# Fitting a minibinder to a DUF4364 protein

The site on this DUF4364 domain-containing protein from Bacillota poses a problem of mixed chemistry. Leucine, methionine and phenylalanine side chains lie among lysines and acidic residues, so a binder must cover hydrophobic surface without stranding charges away from water.

Target sequence: MFDSGTKLAQIKLKLLYILKSINTSIDNVDLTNYVVENNHMDYFTLHELLNDLRKNNFLEIEHIHNKECYKLTRLGSESVEMFSDKIPQSFKNEVSNSSKNLRKEIKKKRDLLAHYFDRKDGSYTVVMQAFENTVTVFNLSVNVPSEDLAKKIVTKWDKNPEEIYSEIIKIVMR

Starting minibinder, 68 residues: SVKAYLRSLIERIDSLFENDSELSDEEMDEAFYALFGGDDDDDDEEEIQELREQAFERVMRLYKRQNR

Co-folded model of the target and the binder:
Amino acid sequence: MFDSGTKLAQIKLKLLYILKSINTSIDNVDLTNYVVENNHMDYFTLHELLNDLRKNNFLEIEHIHNKECYKLTRLGSESVEMFSDKIPQSFKNEVSNSSKNLRKEIKKKRDLLAHYFDRKDGSYTVVMQAFENTVTVFNLSVNVPSEDLAKKIVTKWDKNPEEIYSEIIKIVMR
Amino acid sequence: SVKAYLRSLIERIDSLFENDSELSDEEMDEAFYALFGGDDDDDDEEEIQELREQAFERVMRLYKRQNR
């Protein structure tokens, strides 16, 4: 009856398991990189399944820092629990181990954020922030004359935010 | 058809509730493939989605009862 869909059903459940194991909302880029780098499925399969699962209310989109992120619904989370036997144990072990680092990186990016915006006079304001459980613990704003410089500062923060934050604190504490 | 199968699954789950019966392993397999099985290009995708949600809630409710 569902012979052609048997592999599809398993792949859908595996994707829900990945999202459940990450256990935090994840944007499309981070999810795609994780899934492709770990050879769980290809890019086109992933996006087809994400659209199908959202249409059928197993996952939903929420906005975090102006990015669309995927989040399991109650239906999605309970589906993984109810049909857990359909997922090979080796897959579960692999995902549980690899998703821990991804979850930490996602939370770190949300806790150490930088962005910039244009000003009416043609300059740019760069904002570098550190949060601790939604509480701002560091906020540095600087004005720069060009978008290129603003982009460079944001890029440097994104590469080494903890190091930059620590060095700024050291300077201030002198 | 997917709609007919989903309606049949709902009726069977309702019957299991009324008879205080449990889902068999075979019925769990059927539920899994009915809920996650192949995509259809049916003209009535909204009705199929509603039926899947209804079936899922019933399967989930029965599953929780028998595993408590």

Every structure and binding effect described here comes from computation, not measurement. Replacements are always in the binder, and each mutant is built from, and compared with, the best design so far.

## The faces of binder helices 2 and 3

With Phe36→Lys and Phe56→Asn in place, the binder is predicted to bind far more loosely. Phe36 ordinarily lies against target Ala9, Lys12, Leu16, Phe58, Ser79 and Phe83, and Phe56 against target Leu75, Ser79 and Met82. The mutant has no reliable docked structure, probably because polar groups substitute poorly for rings on these largely hydrophobic patches.

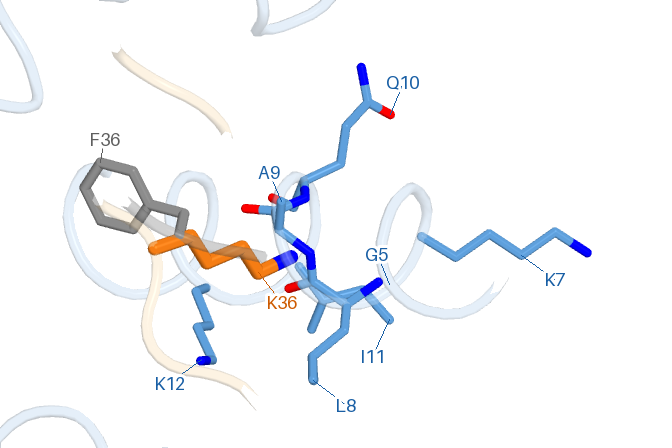
Phe36→Lys laid onto the earlier pose near target Ala9 and Lys12, with the old side chain gray, the new one orange and target residues blue. Here and below, any dashes link polar atoms that lie close in one sampled model; a bond that most other predictions lack is treated as absent in the text.

For Tyr33→Phe with Arg52→Tyr, predicted affinity falls. Phe33 keeps the tyrosine's contacts with target Thr6 and Ala9, while Tyr52 leans on target Asn56, which the arginine only grazed. These contacts do not explain the loss.

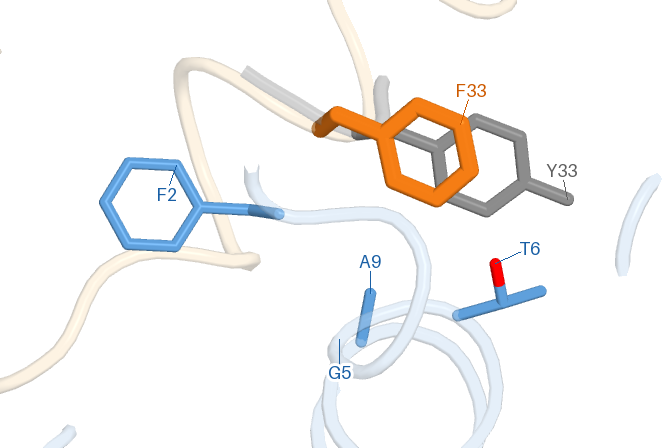
Tyr33→Phe beside target Thr6 and Ala9.

The Asp29→Tyr, Arg52→Met mutant is expected to perform far worse. Tyr29 trades a salt bridge with target Lys86 for packing and a hydrogen bond to target Asp85; Met52 stays peripheral. The binder shifts, pulling its Phe32 off target Ala9 and Leu13, so the salt bridge may help position helix 2.

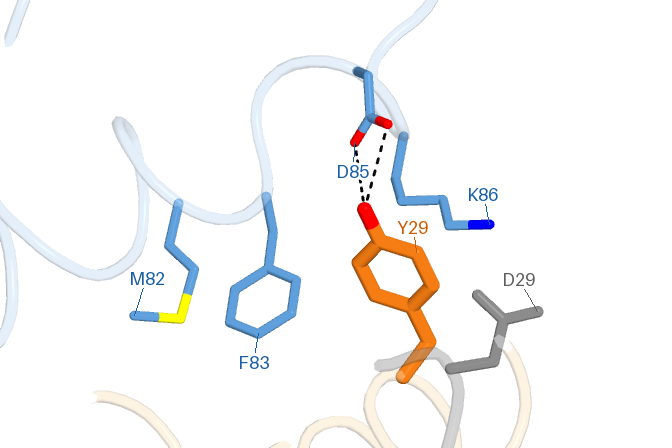
Asp29→Tyr near target Phe83, Asp85 and Lys86.

Once Phe32→Tyr and Glu57→Phe are made, modelled binding loosens. Tyr32 hydrogen-bonds to the backbone of target Gln10 but loses target Leu13, and Phe57 merely rests against target Arg74, where the glutamate formed a salt bridge. Either exchange could be responsible.

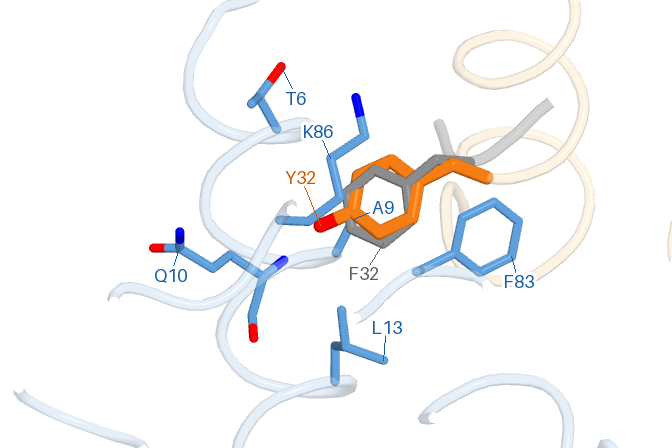
Phe32→Tyr among target Ala9, Gln10, Leu13 and Phe83.

## The connecting loop and its flanking helices

For the combination of Gly38→Phe, Asp40→Asn and Gln49→Ser, predicted affinity rises. Phe38 hydrogen-bonds through its backbone to target Lys12, and Asn40 reaches target Asn56, where the aspartate had no stable partner. On helix 3, Ser49 preserves the glutamine's hydrogen bond to the backbone of target Lys55. Binder Asp39 also gains a salt bridge with target Lys12, suggesting a better-seated loop. All three replacements are carried forward.

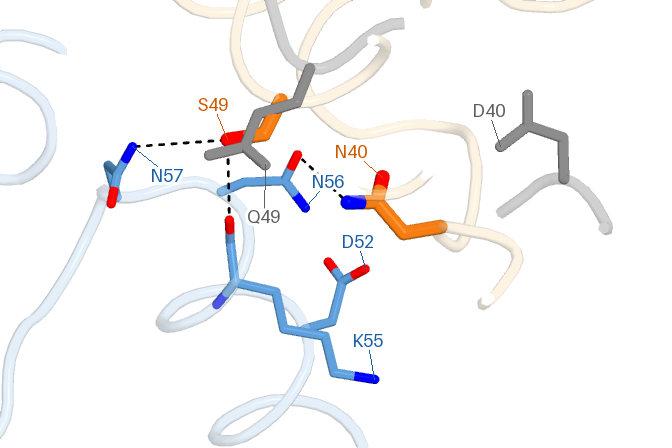
Gln49→Ser and Asp40→Asn near target Lys55 and Asn56.

The mutant carrying Phe36→Gln, Glu45→Phe and Phe56→Tyr fares far worse in the prediction. No dependable pose emerges. It puts an amide into a hydrophobic pocket, removes Glu45's salt bridge with target Lys55 and adds a hydroxyl at position 56, and these effects cannot be separated.

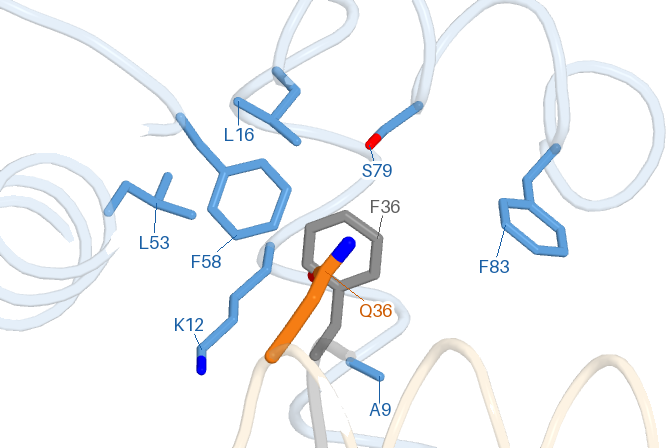
Phe36→Gln among target Ala9, Leu16, Phe58 and Phe83.

With Ala31→Val and Lys64→Glu, the binder is expected to hold the target more loosely. Val31 makes fuller contact with target Phe83 than alanine did, but Glu64 forfeits the lysine's salt bridge to target Glu78. The charge reversal seems the likelier cost.

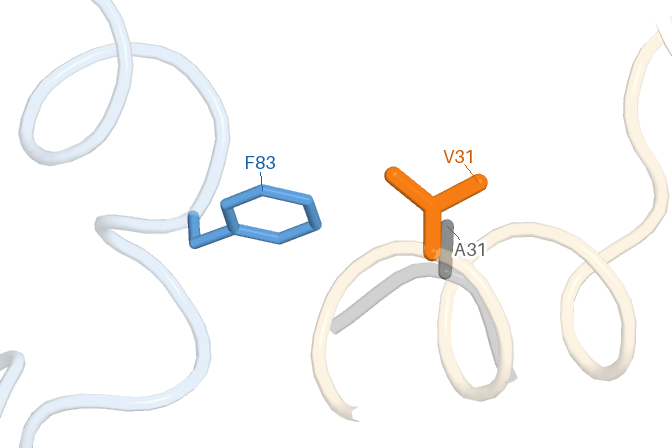
Ala31→Val beside target Phe83.

For Gly37→Arg with Asp39→Trp, computed affinity drops steeply. Gly37 skims target Leu8 and Ala9, and Asp39 pairs with target Lys12. Two bulky side chains may overcrowd this stretch, though the mutant's placement is too uncertain to tell.

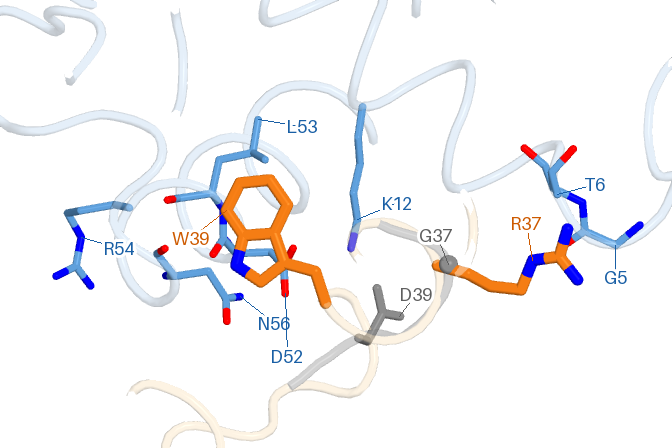
Asp39→Trp and Gly37→Arg laid onto the earlier pose near target Gly5, Lys12 and Asp52.

The Ala31→Leu, Leu35→Ile, Asp39→Tyr mutant is predicted to perform worse. Leu31 hardly reaches target Phe83, while Ile35 keeps that contact and adds target Phe58. Tyr39 gives up the salt bridge to lie along target Leu8, Leu49 and Asp52, and binder Arg52 stops packing against target Asn56. The added packing evidently does not compensate.

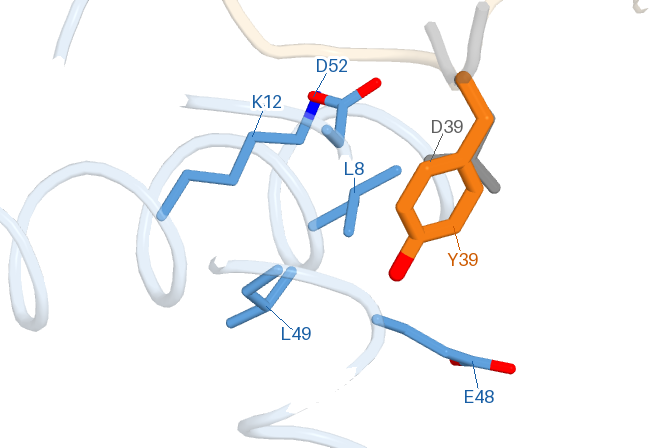
Asp39→Tyr near target Leu8, Lys12, Leu49 and Asp52.

## The hydrophobic centre

Once Phe32→Met and Phe36→Tyr are introduced, predicted binding weakens. Met32 keeps target Phe83 and Lys86 but lets go of Ala9 and Leu13. Tyr36 stays in the pocket and hydrogen-bonds to target Ser79, yet the binder's Asp39 salt bridge and Met60's contact with target Met82 disappear. One new hydrogen bond apparently cannot offset these losses.

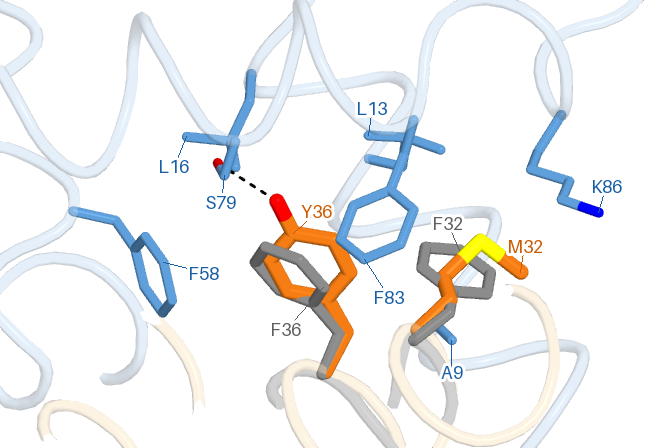
Phe36→Tyr and Phe32→Met near target Leu13, Ser79 and Phe83.

For Phe36→Met, Arg52→His and Phe56→Leu together, modelled affinity falls. Met36 no longer reaches target Leu16, Leu53, Ser79 or Phe83, and Leu56 picks up target Phe58 but loses Glu78, Ser79 and Met82. His52 touches target Asn56 without the arginine's hydrogen bond. Shrinking both rings at once probably leaves too much surface uncovered.

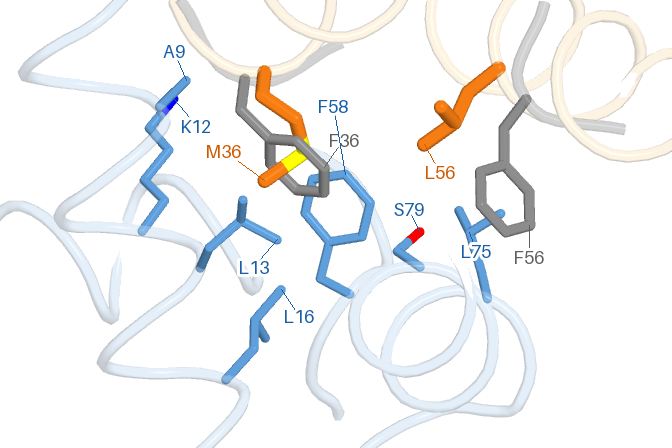
Phe36→Met and Phe56→Leu near target Leu16, Phe58 and Leu75.

## The edges of the interface

The Asp39→Leu, Tyr63→Trp mutant is predicted to perform better. Asp39 paired with target Lys12 but also sat near the like charge of target Asp52; leucine removes both interactions and packs against target Leu8, Glu48 and Asp52. The larger ring of Trp63 extends from target Met82 to Glu81. Relieved repulsion and broader packing may both help, and the pair is kept.

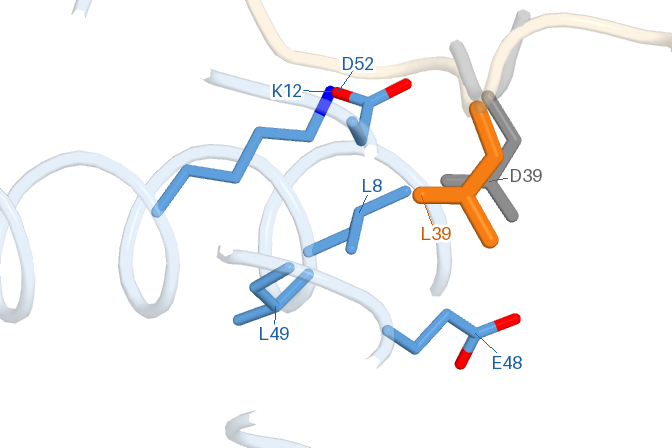
Asp39→Leu near target Leu8, Glu48 and Asp52.

With Leu39→Lys and Val59→Ala, the binder is expected to bind more loosely. Lys39 retains only target Leu8 and forms no salt bridge with the neighbouring acids, perhaps because target Lys12 is also close. Ala59 scarcely reaches target Met82, which the valine packed against.

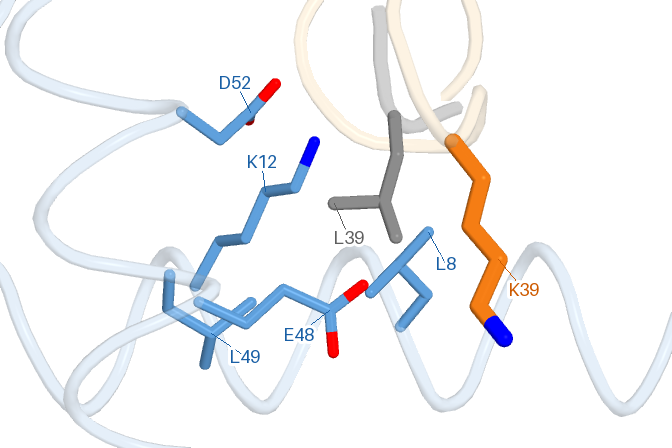
Leu39→Lys near target Leu8, Lys12, Glu48 and Asp52.

For Leu35→Ile with Arg52→Lys, computed affinity rises. Ile35 contacts target Phe58 instead of Phe83, and binder Phe36 regains target Leu53. Lys52 loses the hydrogen bond to target Asn56 and approaches the like charge of target Lys12, so the contacts explain the gain poorly. Ile35 also appeared in a mutant predicted to be weaker, so its value may depend on its companions. Both replacements join the best design so far.

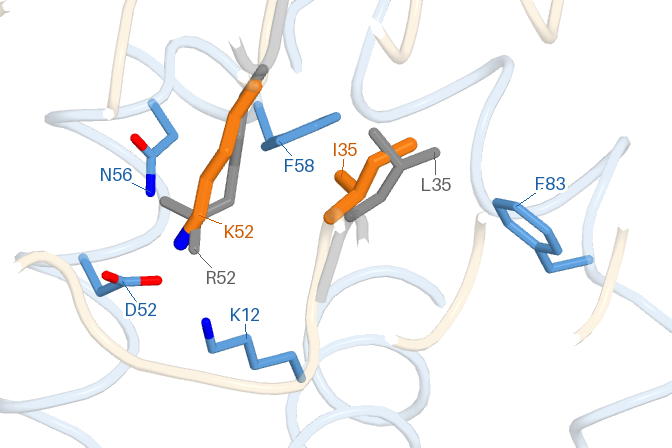
Arg52→Lys and Leu35→Ile near target Lys12, Asn56, Phe58 and Phe83.

## The aromatic pockets and their neighbours

The Phe36→Leu, Glu53→Ile mutant is predicted to perform far worse. It yields no trustworthy complex. Leucine offers the pocket less surface, while isoleucine cannot reproduce Glu53's hydrogen bond to target Asn57.

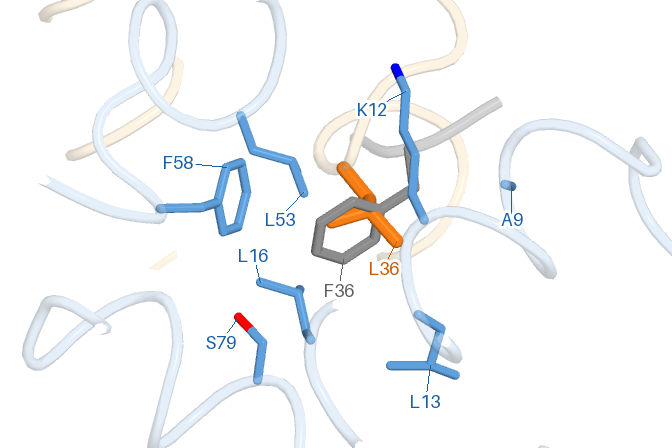
Phe36→Leu among target Ala9, Leu16, Leu53 and Phe58.

Once Phe56→Tyr and Glu57→Tyr are made, modelled binding loosens. Tyr56 keeps most of the ring's packing and hydrogen-bonds to target Glu78 and the backbones of Leu75 and Ser79. Position 57 has no lasting contact before or after, and binder Met28 loses target Met82. The new bonds may not repay the cost of taking a hydroxyl out of water.

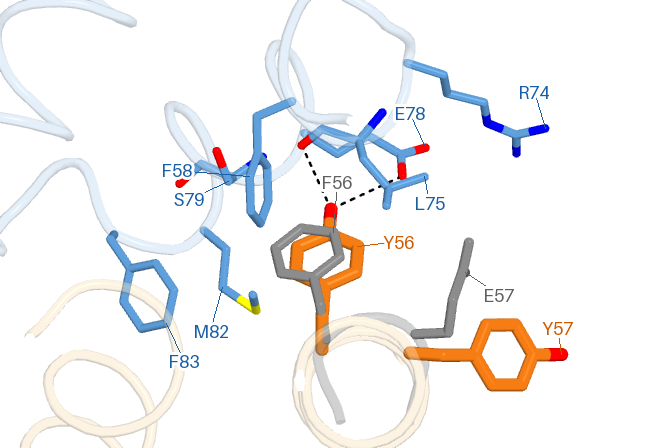
Phe56→Tyr and Glu57→Tyr near target Leu75, Glu78 and Ser79.

For Tyr33→Ile, Phe36→Leu and Val59→Ala together, predicted affinity stays about level, and the best design so far is unchanged. Ile33 still touches target Gly5, and Ala59 here maintains contact with target Met82. Leu36 loses target Leu16, Leu53 and Ser79 but gains Leu13 and keeps Phe58 and Phe83. Leucine can therefore serve here. That casts suspicion on Glu53→Ile, and Ala59's presence similarly implicates Leu39→Lys, although the backgrounds differ.

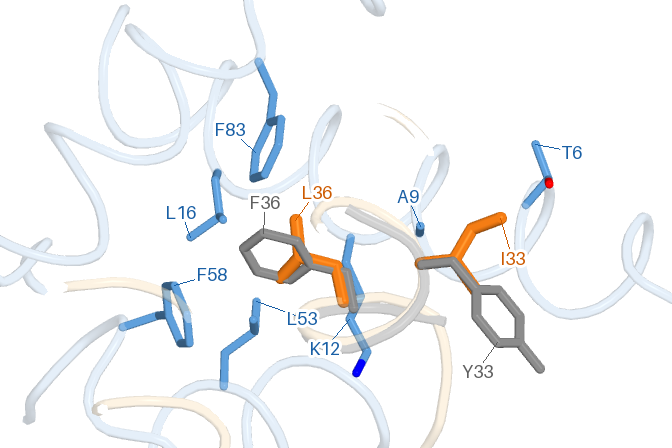
Phe36→Leu and Tyr33→Ile near target Ala9, Lys12, Phe58 and Phe83.

The Phe32→Leu, Phe36→Tyr mutant is expected to perform far worse. Its docking is unresolved. Tyr36 did dock alongside Met32, so leucine may be a poorer substitute for the ring spanning target Ala9, Leu13, Phe83 and Lys86, though other positions have changed since.

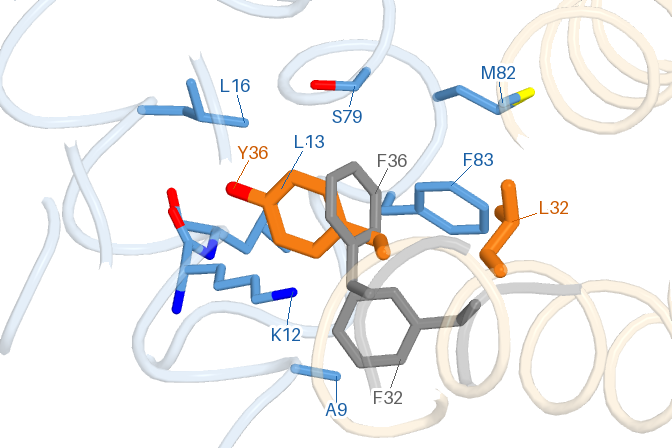
Phe36→Tyr and Phe32→Leu laid onto the earlier pose near target Ala9, Leu13 and Phe83.

## What this target wants

The best design overall carries Leu35→Ile, Gly38→Phe, Asp39→Leu, Asp40→Asn, Gln49→Ser, Arg52→Lys and Tyr63→Trp. Its interface is confidently modelled, and it is predicted to bind far better than the starting design.

Final sequence: SVKAYLRSLIERIDSLFENDSELSDEEMDEAFYAIFGFLNDDDDEEEISELKEQAFERVMRLWKRQNR

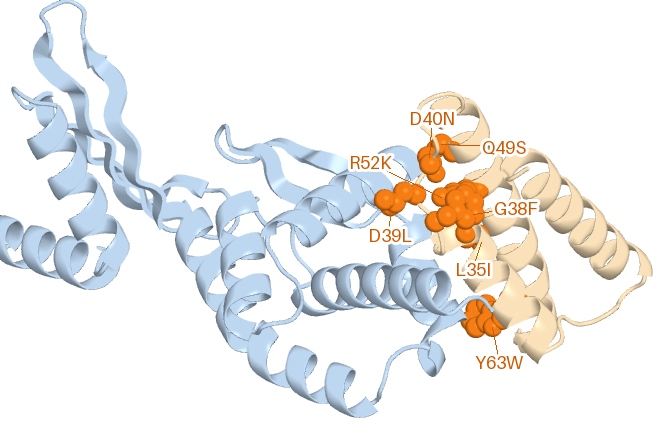
The final complex, with the target pale blue, the binder pale orange and side chains that differ from the start as orange spheres.

The predictions favor a hydrophobic centre of binder Phe32, Phe36 and Phe56, covering the target from Ala9 and Leu13 across Phe58 and Phe83 to Leu75 and Met82. Position 36 tolerates leucine in one setting, but every mutant with a polar group at any of these three positions, even a tyrosine hydroxyl, is predicted to be weaker. Binder Met28, Met60 and Trp63 extend the packing around target Met82, with Ile35 against target Phe58.

In the loop, the predictions favor a medium-sized nonpolar side chain at binder position 39, a backbone hydrogen bond from Phe38 to target Lys12, and a neutral amide at 40 facing target Asn56. At the rim, they favor keeping binder Asp29, Glu45 and Lys64 opposite target Lys86, Lys55 and Glu78, and binder Ser49 and Glu53 hydrogen-bonded to target Lys55 and Asn57.

The changes to avoid are bulk at binder positions 37 and 39 together, shrinking both rings at 36 and 56, and trading those rim salt bridges for packing. Because every mutant combines replacements, each single-position preference remains an inference.